Side-chain edits in a nanobody designed against a bacterial C_GCAxxG_C_C family protein

The nanobody covered a surface of helices and loops on its target, a bacterial C_GCAxxG_C_C family protein, where nonpolar and aromatic side chains lay among charged ones. All structures and binding outcomes described here were computed by a structure prediction model rather than measured.

Target sequence: MDAKKAVKRHLMRGSCCSEALIRFGLELLQEDEDERLTSAASALCNGMFSGGVCGGLTGGCLLLGMVDRSAAPELCQEFCEWFEVTFASQYASIHCRDILGEDPWNKIERCQPMIMEIADKCQELLVEHGLIEEVEG

Starting nanobody sequence: QVQLQESGGGLVQAGGSLRLSCKASGISEIFALMTWYRQAPGKERELVALIFSDGSTYTVDSVKGRFTISRDNVQNTVYLEMNNLKPEDTAVYYCNAQGKNLYLDYWGQGTQVTVSS

Predicted starting complex, target first:
């Protein structure tokens, strides 16, 4: 499916970082809403609401793990390495506080595009590992 | 305790106007980002408009030209001026606010807007 468009829709509806990625994951798996799962995922948003580890990074790992627990260690290592090269080197950090900095505009200019790329990358990894089929969206 | 309270909703005829307010209490700092969402019965919540502390705004295309978001940083209040209201604008309108560090956000309880034809 068009992962970037799908996760952007969830962000625009008010879902936060990790929550939006899990809502995308449920949609990708063609599963119903799961309030307990999305509520639990939301606790990782905004670096656990404390500026800690990016909710896109932790949310991406949750997404990969919800698809296949036994594959999660390898998938998360690949995903985290990609995240480091793609974003963390640019912002010198994996922490929400450093990626956002002090400019609230960075929610739009940095975080939203990052979450969209993360959704796309997670879908790519899952397809490459044979864990999901390409779904026409 | 930070609290957001929406007000200004009600019943209005098509073509009419309403001004929604969202007042924050329990905090002395200016919110970095304030956002209006709405949710119609049986539909998913959707973004309407947002405003940053510097006055920059974004308004979705479906209400552009009819709705205007503004803020009063002294009173810690955000407004949504809604003109030329249509029945499809009928929804519960929610306010969301994010602090300077953008790690925490707060939601109001919502205010009902009903537009009769």

Residues were numbered sequentially along each chain, not by an antibody scheme. At the start, binder framework residues Y37, E44, R45 and L47 met the target stretch from M12 to G14. Binder A32 in CDR1 rested on target P104, and binder F52 in CDR2 on target P104 and W105. CDR3 reached from target N46 and F49 across to target L100 and K107. Each candidate was built from, and compared with, the best design at that point, called the parent.

The first candidate carried S28T in CDR1, and predicted binding was essentially unchanged. Neither serine nor threonine made a lasting contact with the target, so the added methyl group apparently had nothing to act on. The starting design remained the parent.

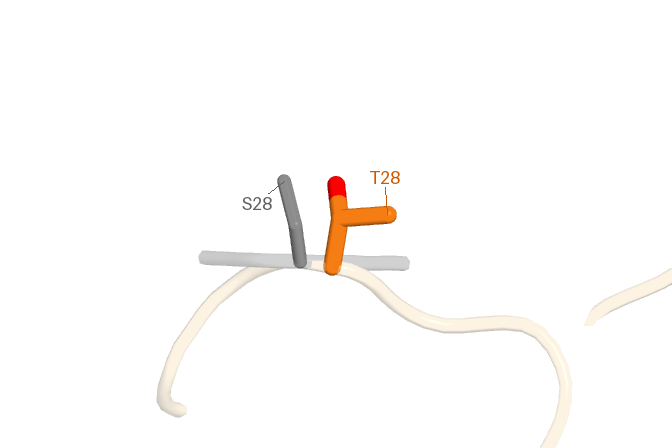
Binder edit S28T, with the old side chain in gray and the new one in orange; target residues, blue in the close-ups, are too distant to appear here. These views use one predicted model apiece and draw its polar contacts as dashes; the text goes by what most predictions agree on, which may be fewer bonds.

With A32W, also in CDR1, the candidate ranked about level with the parent. Alanine had rested on target P104, and tryptophan kept that contact while extending to target E102. Binder L102, however, stopped packing against target K107. The gain and loss may have offset each other, and the edit was not kept.

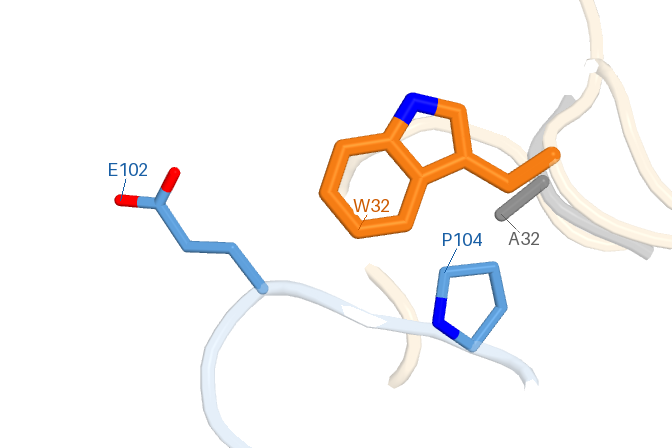
Binder edit A32W with target E102 and P104.

The CDR2 edit F52W was predicted to impair binding. Phenylalanine had lain against target P104 and W105, whereas the tryptophan variant could not be placed reliably. The larger ring may have fitted poorly there, but no dependable contacts were available to confirm this. The parent was retained.

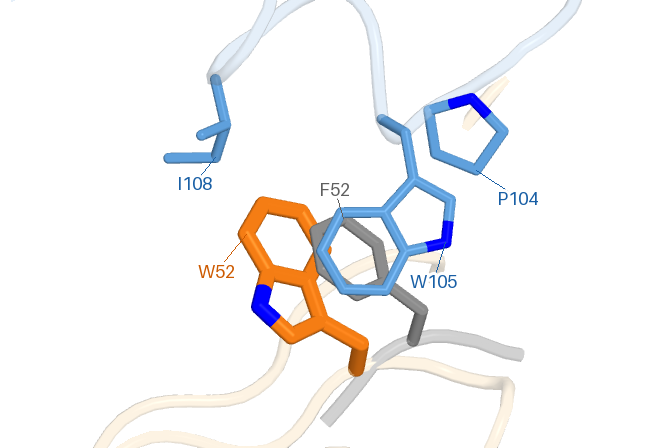
Binder edit F52W with target P104, W105 and I108.

For L33I in CDR1, predicted affinity was higher. Leucine had made no persistent target contact, while isoleucine reached target P104. Elsewhere, binder Y58 settled against target M12, and both binder Q98 and the backbone of binder L102 formed hydrogen bonds to target K107, although L102 lost its packing on that lysine. Moving the side-chain branch closer to the backbone may have helped the neighboring loops seat themselves. This candidate became the parent.

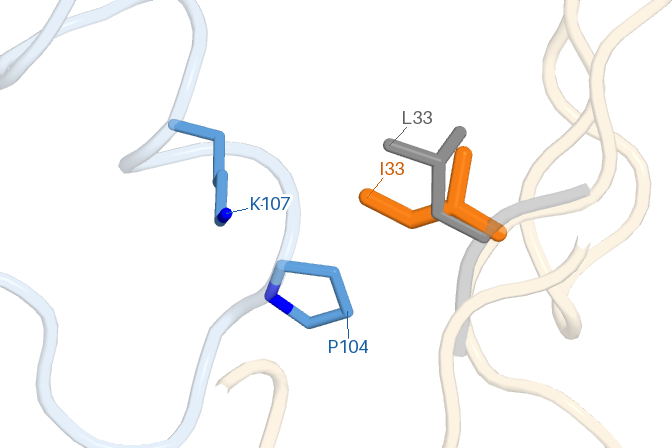
Binder edit L33I with target P104 and K107.

A candidate combining I30V, F52T and Q98E scored above the parent. At binder position 98 in CDR3, a hydrogen bond to target K107 became a salt bridge. Binder T52 kept target W105 but gave up P104, and position 30 had no stable contact before or after. Binder I33 shifted from target P104 to K107, binder L102 lost its hydrogen bond to that lysine, and binder D54 came near the similarly charged target D103. The salt bridge was a plausible source of the gain, although no edit was isolated. All three were carried forward.

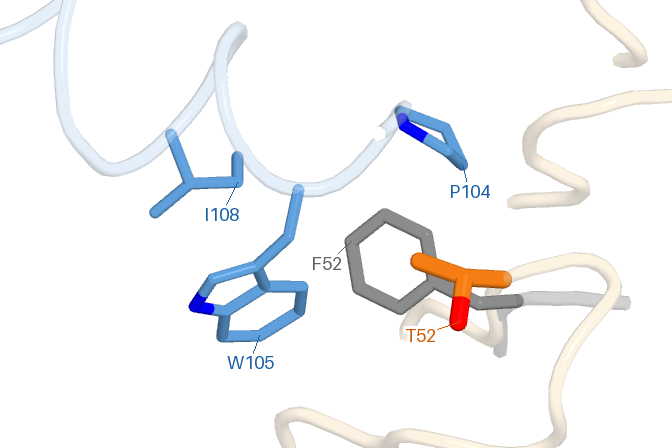
Binder edit F52T with target P104, W105 and I108.

Together, L50I, S56W and Y103I ranked far worse than the parent. Binder Y103 had covered target F49, S50 and G51; isoleucine preserved the backbone hydrogen bond to target N46 but no longer reached G51. Binder I50 only grazed target I108, against which leucine had packed, while binder W56 contacted target W105 as serine had. Thinner packing in CDR2 and CDR3 could have caused the loss, but the edits could not be separated. None was kept.

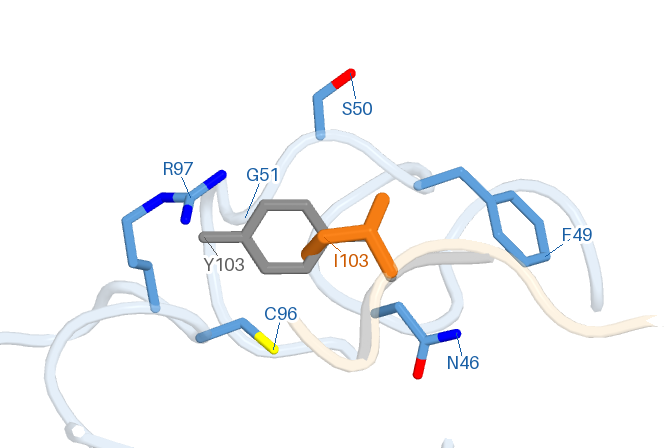
Binder edit Y103I with target N46, F49, S50, G51, C96 and R97.

The CDR3 edits E98S, L102W and Y103R greatly reduced predicted binding. In the parent, these positions supplied the salt bridge to target K107, packing on target L100, P104 and K107, and the ring lying over target F49 to G51. No trustworthy arrangement emerged for the new residues. Removing the acid, enlarging the leucine and placing a charge at the aromatic position were therefore only possible causes. The candidate was discarded.

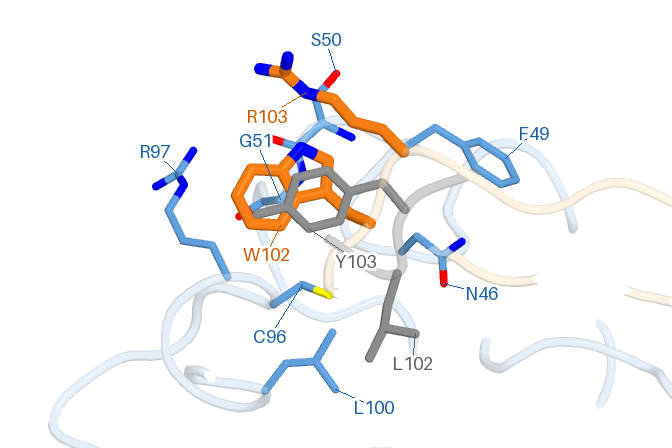
Binder edits L102W and Y103R with target residues including N46, F49, R97 and L100.

K100H in CDR3 scored below the parent. Neither lysine nor histidine held a steady contact with the target. Binder Y58 lost target M12, while binder T52 and Y103 gained packing on target P104 and N46, respectively. These mixed, indirect changes did not clearly explain the result, and lysine was retained.

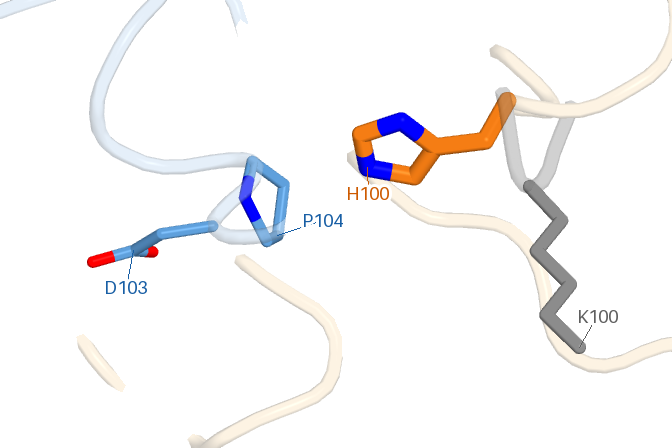
Binder edit K100H with target D103 and P104.

After F31I in CDR1, predicted affinity was lower. Neither side chain engaged the target consistently, but binder L102 lost its packing on target P104. The phenylalanine may have supported the binding loops from within the nanobody, an inference that the target contacts alone could not establish. The edit was dropped.

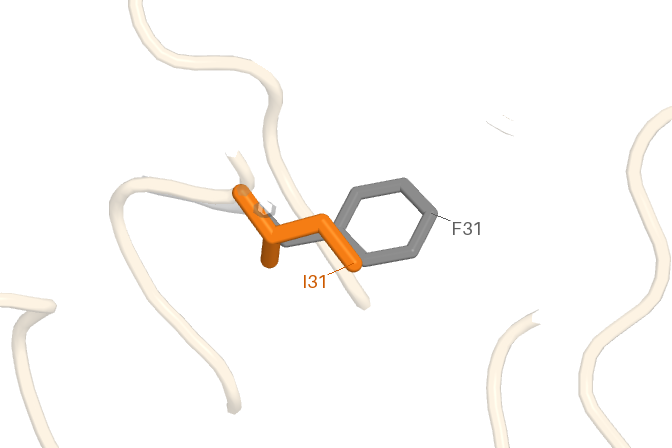
Binder edit F31I, with no target residue near enough to be drawn.

I33T was predicted to impair binding severely. Isoleucine had packed against target K107, whereas threonine only brushed target P104. A new backbone hydrogen bond from binder L102 to target K107, packing of binder Y103 on target C96 and separation of binder D54 from target D103 did not compensate. Threonine is branched like isoleucine but smaller and polar, so together with the leucine result this suggested that both shape and nonpolar bulk mattered. Binder I33 stayed.

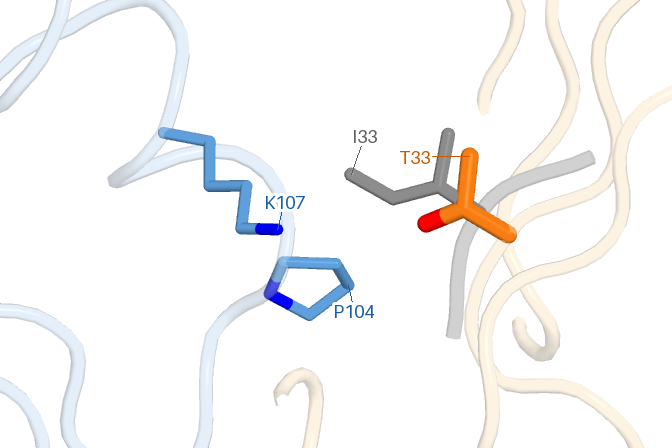
Binder edit I33T with target P104 and K107.

The candidate with E98Q, N101I and L102Y scored far below the parent. The salt bridge to target K107 reverted to a hydrogen bond, and binder position 101 lost its faint contact with target L100. Binder Y102 left the leucine's site on target L100, P104 and K107 and merely skimmed target F49 and S50. Loss of the charge pair, the aliphatic packing or both probably contributed. The parent was kept.

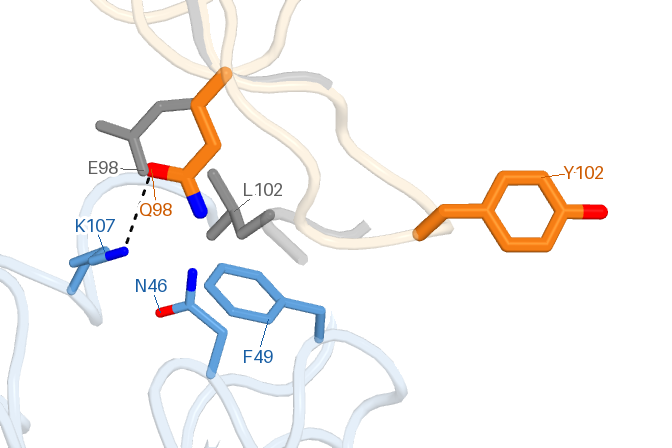
Binder edits L102Y and E98Q with target N46, F49 and K107, the old binder overlaid on the new pose.

With D54G in CDR2, predicted binding improved. The aspartate had been close to target D103, an unfavorable pairing of negative charges, and glycine made no regular target contact. Binder T52 also gained packing on target P104, and binder Y58 on target W105. Relief of repulsion, perhaps helped by glycine's backbone flexibility, may have let CDR2 sit more closely. This candidate became the parent.

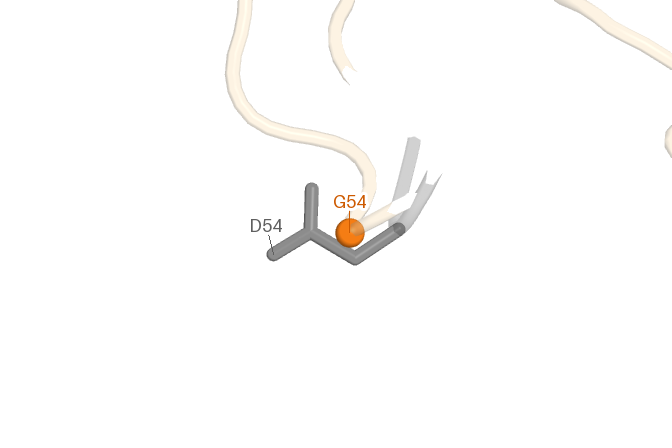
Binder edit D54G, with no target residue within drawing distance.

K100H was then made in the G54 parent and left predicted binding about the same. Binder position 100 again lacked a stable target contact with either side chain, although binder I33 picked up target P104. The earlier penalty thus seemed to depend on the surrounding design. Histidine offered no advantage in either setting and was not adopted.

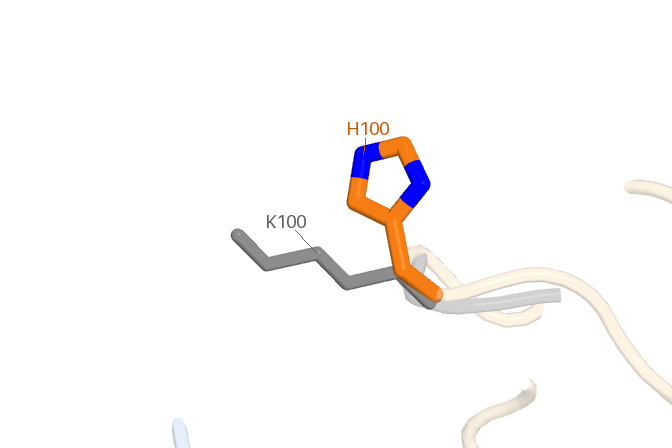
Binder edit K100H, with no target residue close enough to be shown.

L50Y in CDR2 gave a much lower predicted affinity. Leucine had packed on target I108, and tyrosine touched both I108 and W105. Although contacts were also gained elsewhere, binder Y58 lost target M12 and W105, and binder L102 lost target K107. The bulkier ring probably made room for itself at the expense of existing packing. Leucine was retained.

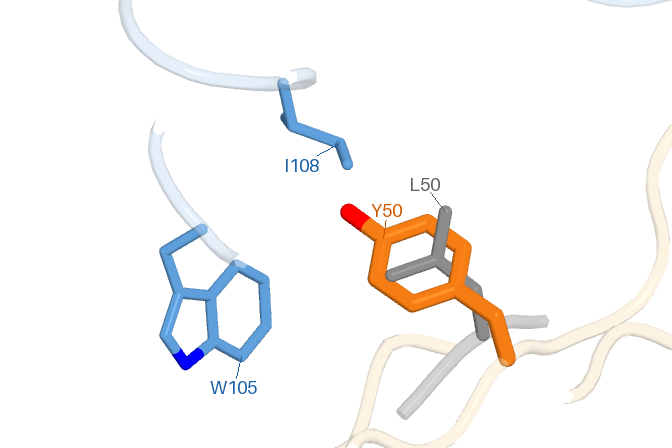
Binder edit L50Y with target W105 and I108.

The T52S candidate ranked worse than the parent. Threonine had contacted target P104 and W105, but serine reached only W105. New packing of binder L50 on target W105 and binder E98 on target K107 did not make up the difference. The threonine methyl group appeared to fill useful space beside the proline, and the edit was set aside.

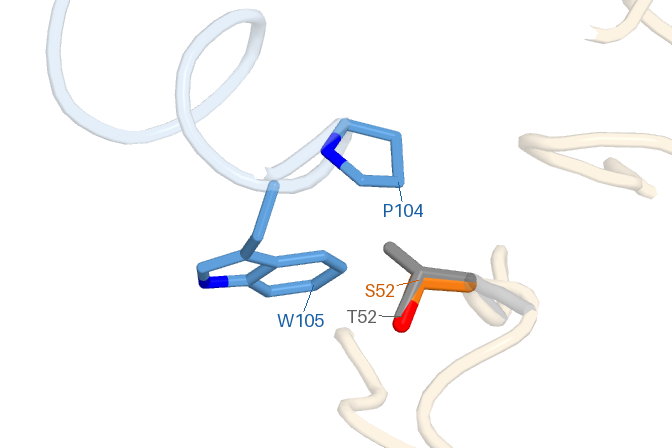
Binder edit T52S with target P104 and W105.

Combining Y58L, N101K and L104R produced no appreciable change in predicted affinity. Binder L58 kept target W105 but lost M12, binder K101 touched target L100 as lightly as asparagine had, and binder R104 gave up leucine's marginal contact with target F49. These positions seemed tolerant, though opposing effects could have cancelled. The edits were not carried forward.

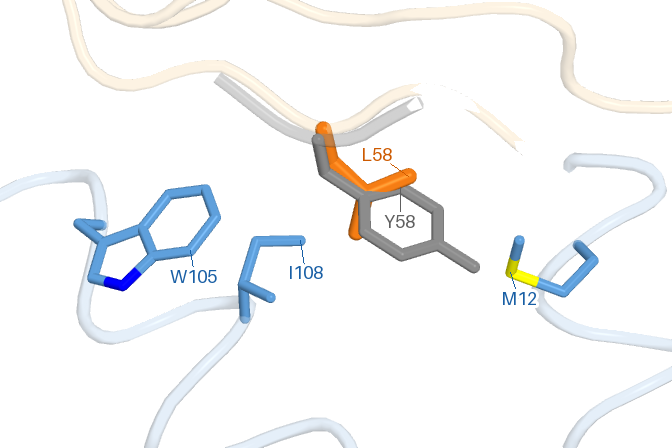
Binder edit Y58L with target M12, W105 and I108.

T52I, S53M and L102M together reduced predicted binding. Binder I52 retained target P104 and W105, while binder M53 lost serine's slight contact with P104. Binder M102 kept target L100 and P104 but lacked leucine's packing on target K107 and its backbone hydrogen bond to target N46. Binder Y58 also came away from target W105. The losses at position 102 offered a reasonable explanation, but the CDR2 edits may have shared responsibility. The parent was retained.

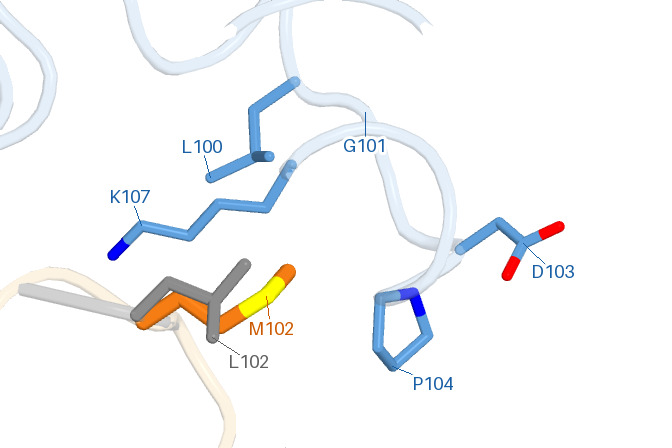
Binder edit L102M with target L100, G101, D103, P104 and K107.

The best design overall was the D54G candidate, which carried I30V, L33I, F52T, D54G and Q98E. It ranked far better than the starting nanobody, and its interface was predicted with moderate confidence.

Final nanobody sequence: QVQLQESGGGLVQAGGSLRLSCKASGISEVFAIMTWYRQAPGKERELVALITSGGSTYTVDSVKGRFTISRDNVQNTVYLEMNNLKPEDTAVYYCNAEGKNLYLDYWGQGTQVTVSS

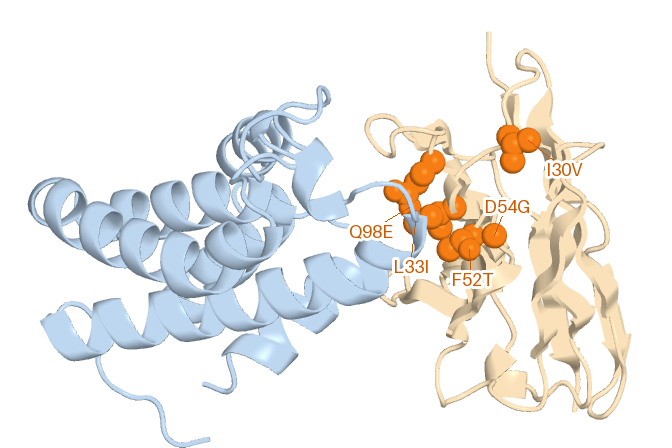
The whole final complex, with the target in pale blue, the binder in pale orange and side chains that differ from the start as orange spheres.

Overall, the predictions favored closely fitted, moderately sized side chains around target P104, W105, K107 and I108. Single edits supported isoleucine over leucine or threonine at binder position 33, leucine over tyrosine at 50, threonine over serine at 52, and glycine over aspartate at 54, where the acid had approached target D103. Grouped edits gave less direct support for binder E98 paired with target K107, an aliphatic binder L102 against target L100, P104 and K107, and an aromatic binder Y103 over target F49 to G51. Binder framework residues Y37, E44, R45 and L47 held target M12 to G14 in both the starting and final designs but were never varied.

The predictions argued against larger rings at binder positions 50 and 52 and, less certainly, 102. They also disfavored a small polar residue at binder position 33 and isoleucine in place of binder F31, even though F31 had no steady target contact. Extra contacts alone did not raise predicted affinity; the favored designs combined complementary charges with side chains that fitted alongside their neighbors.